# Editing a minibinder against a Gcp-like domain-containing protein

Target, a Gcp-like domain-containing protein from Metamycoplasma: MKLFLETSLEDLYLALIDKNNKIVKSIHIPSLVKKTDALFCEINNLFDNTNYSIHNIKAIYVTLGPGSFSGARIGLLFARTIAQVTNVKMFVTYTYELFKKQLQLSKKWENLVLIKANKHSQYKIDFHQDEITTTLIENNNNYHAFDYKQFEAKTVLYLATFKEVKNPMEIELAYLHNPQIGGLK

Starting binder: MDEEEYLEKLFKAKEHIIYYLEKGITDPEEIKELLKKNEEIKEFFEEYDDFDTQIKIVILAVKLFVNN

Modelled complex:
């Protein structure tokens, strides 16, 4: 079994995925700002009324941003903790890789994705000429939303964008600026 | 800030969390209050402004495996 977490955007999305890359169960909470308590409530709900538990999980998939800094930190810390206490394999990708795959699968390719960071800022991701450039710009409330239904319809193609992490302590979140992590008082 | 150093401090609490869970203390808020009194851990709550929030994620993740 695979556990999939997308917490780096505006939403909370969790999925339990079988060995054939089919969605067994998923939970999607739109526009969730405070993700800590919701994450663990919904993780438990994900296993409820299934024949599976966390001990059936062999891999965890998590996004590194760019997007919501606090959301990305929560997902990554959860995945790191599990990888530290178990033999669960950890896989990571960037949010823009998921958007890129979604654009490739839609019949409306764009060279540009805008990903909300906070109320003041958004990431401008440019896919020009097989290069990905990321800049931080002022938030104009015109940013892309990820289509989780398409993810569920084409799951294996999205999972192919992820890379295995051998050392969970060596993973860094995607930022253009140096946000405060564990700030000193 | 050195993220690796901060993560090492977060994970230093992991064995204490396992110990509390094995003793039957399962409420995450109660475990956090015990960590705030623990001589090895308590100063991290004062040293880092987000330690309280982040340690909650560690507690909940460890609890998920110990209770299953």

Every structure and every change in binding described here was computed, not measured.

## Q54D

Binder Q54, in helix 4, rested against target L77. When Q54D was introduced, the prediction was much tighter binding, and the variant became the incumbent.

D54 kept that contact and formed a salt bridge with target R73, against which binder D50 now also packed. Placing a carboxylate beside this positive side chain probably explained the gain.

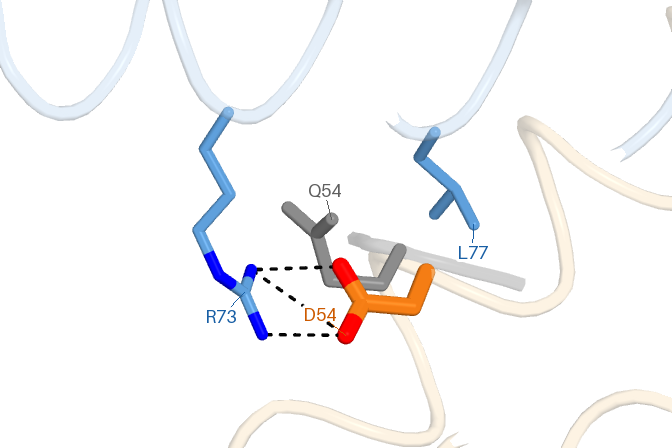
Q54D beside target R73 and L77, with the old side chain gray, the new one orange and target residues blue. These views use one predicted model apiece and draw its polar contacts as dashes; some don't hold up in repeat predictions, and the text doesn't count them.

## E15D and D49L

Binder E15, in helix 1, had no stable contact. D49, in helix 4, made backbone hydrogen bonds with target G182 and G183 and a salt bridge with K185. Together the edits made a tighter predicted binder than the incumbent, and both were carried forward.

D15 also lacked a stable partner. L49 gave up the salt bridge and the G182 bond but added packing against target L184. That nonpolar contact may have helped, although neither edit was tested alone.

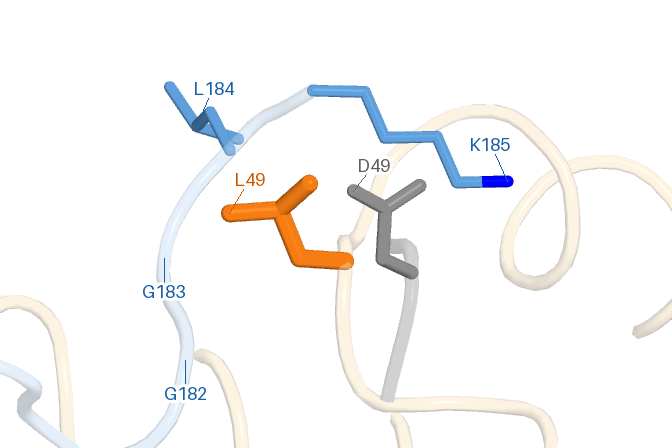
D49L beside target G182, G183, L184 and K185.

## L7D

Binder L7, in helix 1, lay against target R80 and M169. Introduced into this binder, L7D impaired predicted binding and was dropped.

D7 formed a salt bridge with R80 but sat near the negative charge of target E172, and binder L10 and F11 lost contact with target L77. Repulsion and lost packing apparently outweighed the new charge pair.

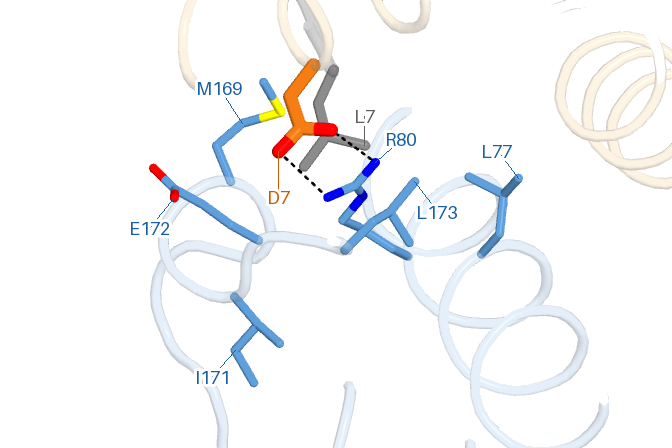
L7D among target L77, R80, M169 and E172.

## V58I

Binder V58, in helix 4, touched target L77. The V58I variant was predicted to bind the target worse, so valine stayed.

I58 still touched L77, while binder L49 and N68 lost their packing against target L184 and I54, respectively. The extra methyl group may have nudged the helix, but the local contacts offered no clear explanation.

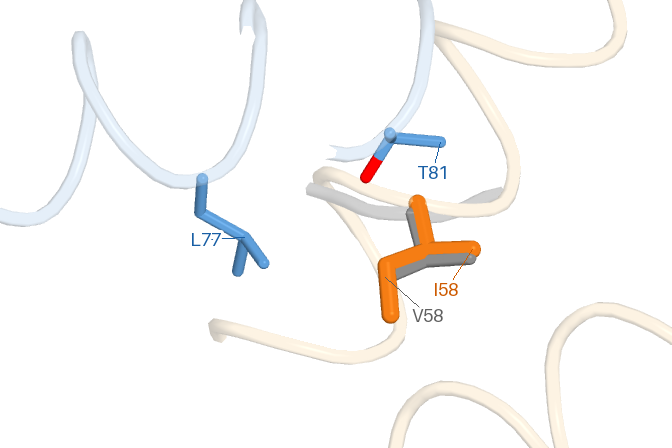
V58I beside target L77 and T81.

## K14A, L49D and D50E

Binder K14, in helix 1, touched target V85; L49 lay along target G183 to K185; and D50 formed a salt bridge with target R73. On evaluation, this variant was predicted to bind more strongly than the incumbent, and replaced it.

The binder shifted on the target. A14 only grazed target L77 and R80, E50 grazed R73, and the restored D49 had no stable contact. Meanwhile, binder M1 and E3 reached target F69, and E4 reached L176, while E3 and E4 escaped the like charges of target E172 and E170. The gain plausibly came from this new seating of helix 1, though no single edit could be credited.

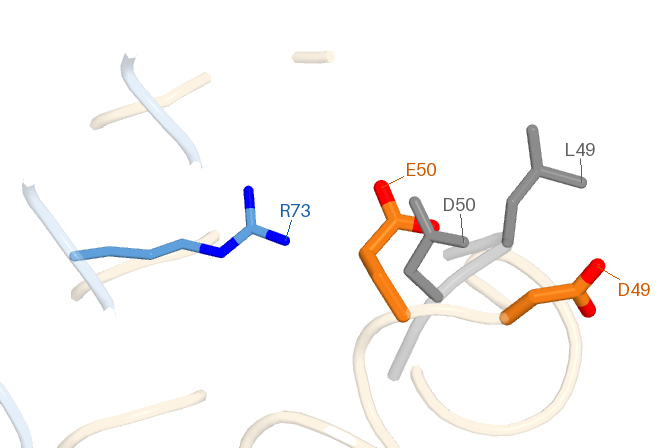
L49D and D50E near target R73, with the old binder overlaid on the new pose.

## I18K and I41L

Binder I18, in helix 1, packed against target Q84 and V85, while I41, in helix 3, had no stable contact. Relative to the incumbent, the pair greatly weakened the modelled association and was discarded.

K18 traded that packing for a hydrogen bond to the V85 backbone, and L41 found no partner. The binder moved, and its N-terminal contacts with target F69 and L176 broke. Losing the nonpolar isoleucine at 18 was a possible cause, but so was an indirect effect of I41L.

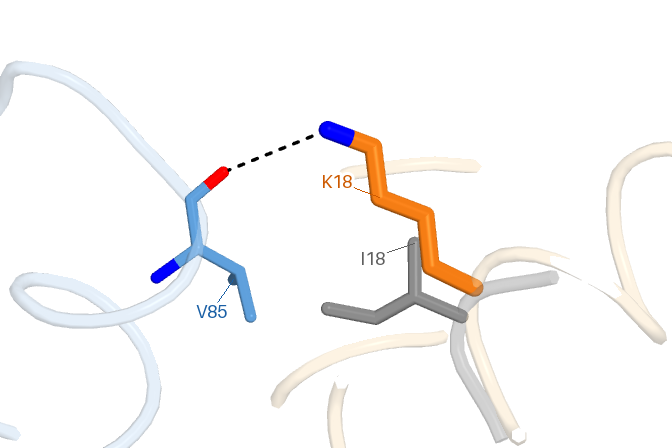
I18K beside target V85, with the old binder overlaid on the new pose.

## L60F

Binder L60, in helix 4, leaned on target F40. With L60F introduced, predicted binding held about steady, and the incumbent stayed.

F60 reached target I43 and F78 as well as F40, but binder A61 and L64 lost F40, and F65 lost F78. The larger ring seemed to redistribute packing without improving it.

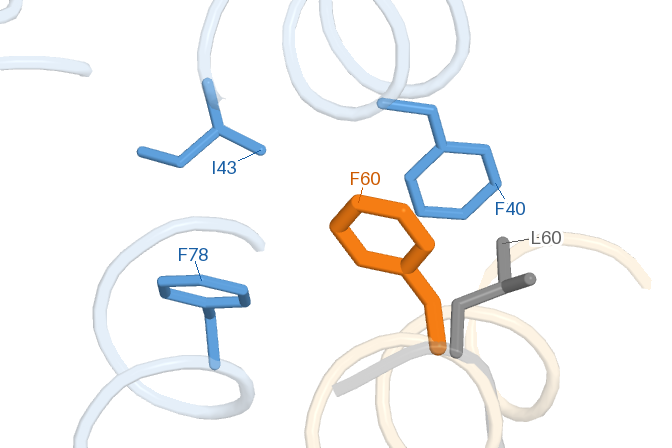
L60F among target F40, I43 and F78.

## F11S and I18K

Binder F11, in helix 1, nestled among target L76, L77, R80 and E172, and I18 touched target Q84 and V85. These edits made a looser predicted binder than the incumbent and were not kept.

S11 hydrogen-bonded to R80 and Q84, K18 only brushed V85, and the binder shifted. Both edits removed nonpolar packing, so either could have contributed.

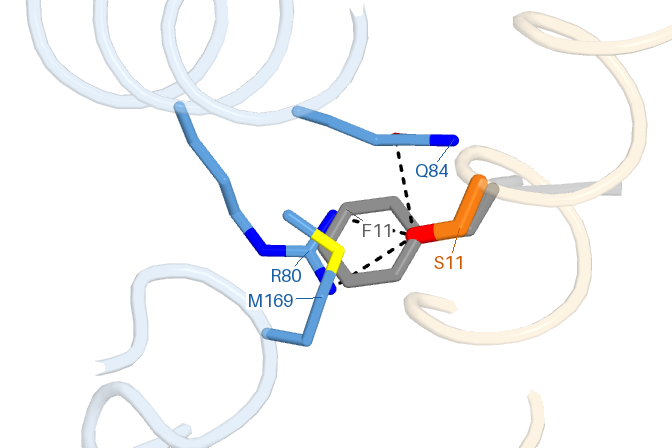
F11S near target R80, Q84 and M169, with the old binder overlaid on the new pose.

## F11S

Here the only side chain replaced was binder F11, which covered target L76, L77, R80 and E172. On its own, F11S impaired computed binding, and the incumbent remained.

S11 again bonded to R80 and Q84, and the binder's N-terminal contacts with target F69 and L176 were lost as it moved. This edit was thus sufficient for a loss, suggesting that small polar contacts could not replace the ring's broad packing.

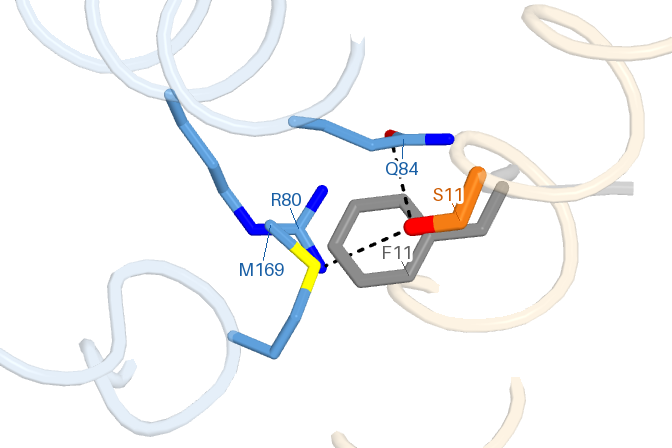
F11S beside target R80, Q84 and M169, with the old binder superposed on the new pose.

## L7D, I18K and L60F

In the incumbent, binder L7 now touched target F69 and Y175, I18 touched Q84 and V85, and L60 touched F40. This variant was predicted to bind the target far worse and was set aside.

In a shifted pose, D7 again paired with target R80 close to the like charge of E172. K18 bonded to the V85 backbone, and F60 extended to target I43 and F78. Because L60F alone had been about neutral, the two new charges were the likelier causes.

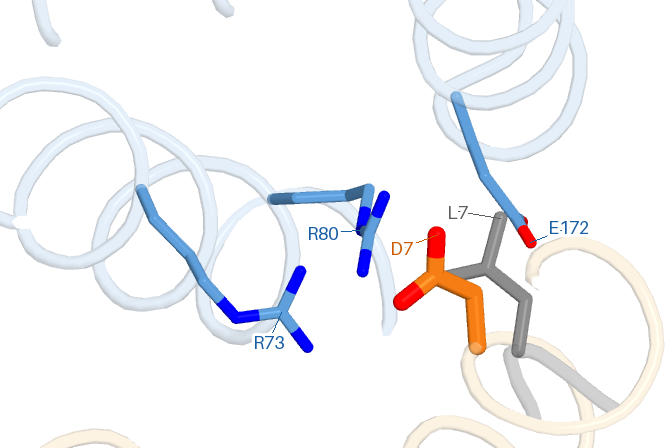
L7D near target R73, R80 and E172, with the old binder overlaid on the new pose.

## L7D, F11S and L60F

Binder L7 met target F69 and Y175, F11 met the patch around L76 and L77, and L60 met F40. Once evaluated, this variant was expected to bind more weakly than the incumbent, which stayed.

The binder shifted, with D7 forming a salt bridge to target R80, S11 bonding to Q84, and F60 adding I43 and F78. Polar contacts again seemed a poor exchange for the nonpolar face of helix 1.

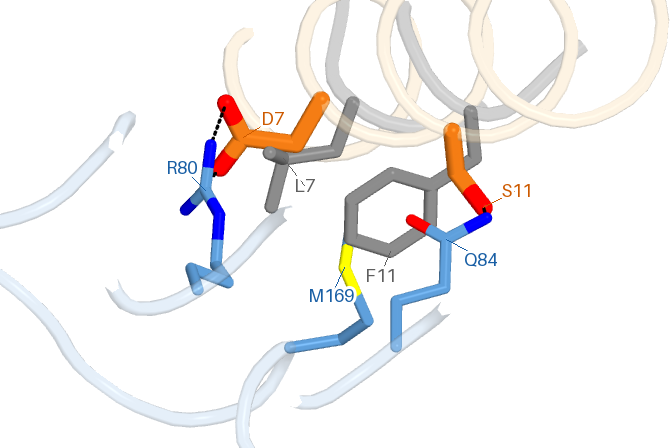
F11S and L7D near target R80, Q84 and M169, with the old binder overlaid on the new pose.

## E3W

Binder E3, early in helix 1, rested on target F69. Relative to the incumbent, E3W sharply weakened the predicted association and was rejected.

W3 merely skimmed target R73 and L176, and binder M1 and Y6 lost F69 as the pose changed. The bulky indole probably did not fit where glutamate had sat.

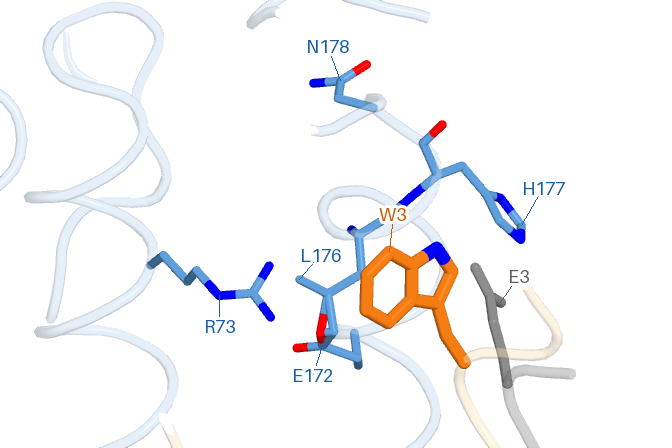
E3W near target R73, E172 and L176, with the old binder overlaid on the new pose.

## D15K and L60D

In the incumbent's pose, binder D15 formed a salt bridge with target R80, hydrogen-bonded to Q84 and touched M169. Binder L60 lay on target F40. With both edits introduced, the prediction was much looser binding, and neither was retained.

The binder moved, leaving K15 without a stable contact and D60 still against F40. Reversing a charge beside arginine and putting a carboxylate on a nonpolar patch were both plausible costs, which this variant could not separate.

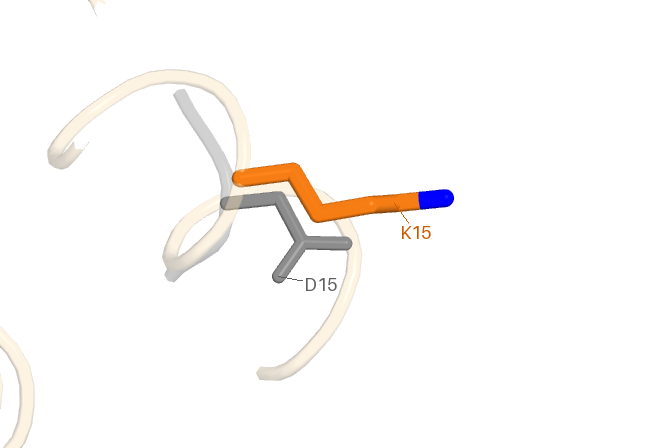
D15K, with the old binder overlaid on the new pose and no target residue near enough to draw.

## E50Q and L60F

Binder E50 lightly touched target R73, and L60 packed against target F40. The pair made a looser modelled binder than the incumbent and was dropped.

Q50 still grazed R73, and F60 added target F78 while neighboring binder residues lost packing. Since L60F alone had changed little, suspicion fell on E50Q, which may have removed a longer-range attraction to R73.

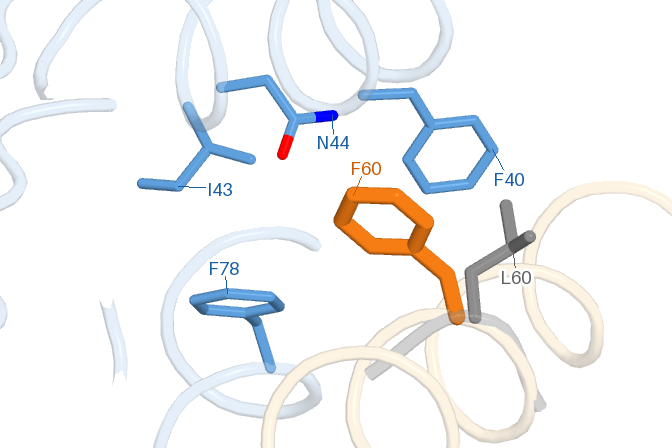
L60F among target F40, I43, N44 and F78.

## E3I, I57Y and N68T

Binder E3 touched target F69; binder I57, in helix 4, sat among target T36, F40, I74, L77 and F78; and the terminal N68 made a backbone hydrogen bond to target H55. Introduced together, these edits severely impaired predicted binding and were discarded.

The binder could not be placed reliably, so its contacts could not explain the result. Tyrosine may have been too large for the isoleucine's pocket, but the other edits could not be excluded.

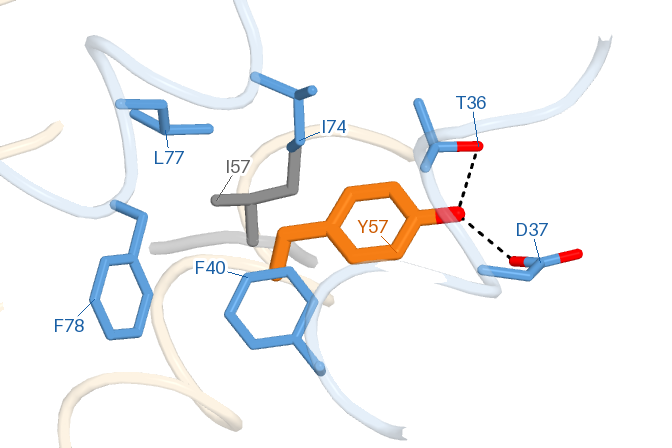
I57Y among target T36, F40, I74, L77 and F78.

## What this target wanted from a binder

The best design carried K14A, E15D, D50E and Q54D, and was predicted to bind far better than the start, with a confidently modelled interface.

Final sequence: MDEEEYLEKLFKAADHIIYYLEKGITDPEEIKELLKKNEEIKEFFEEYDEFDTDIKIVILAVKLFVNN

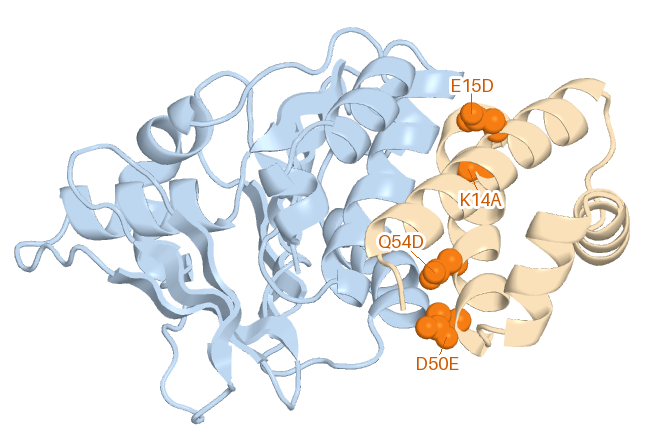
The final complex, with the target pale blue, the binder pale orange and side chains that differ from the start as orange spheres.

The predictions favored nonpolar faces on two binder helices. On helix 4, I57, L60, A61, L64 and F65 covered the target surface around F40 and F78. Valine was preferred to isoleucine at 58, and phenylalanine at 60 brought no gain. On helix 1, they favored leucine at 7 near target F69 and Y175, an aromatic ring at 11 over target L76 and L77, and, less certainly, isoleucine at 18 against target V85.

Around this core, they favored acidic side chains facing target arginines: most clearly D54 at R73, and more tentatively E50 near R73 and D15 at R80. They disfavored tryptophan at binder position 3 and the exchange of nonpolar packing at 7 or 11 for polar contacts, even when a new salt bridge or hydrogen bond formed.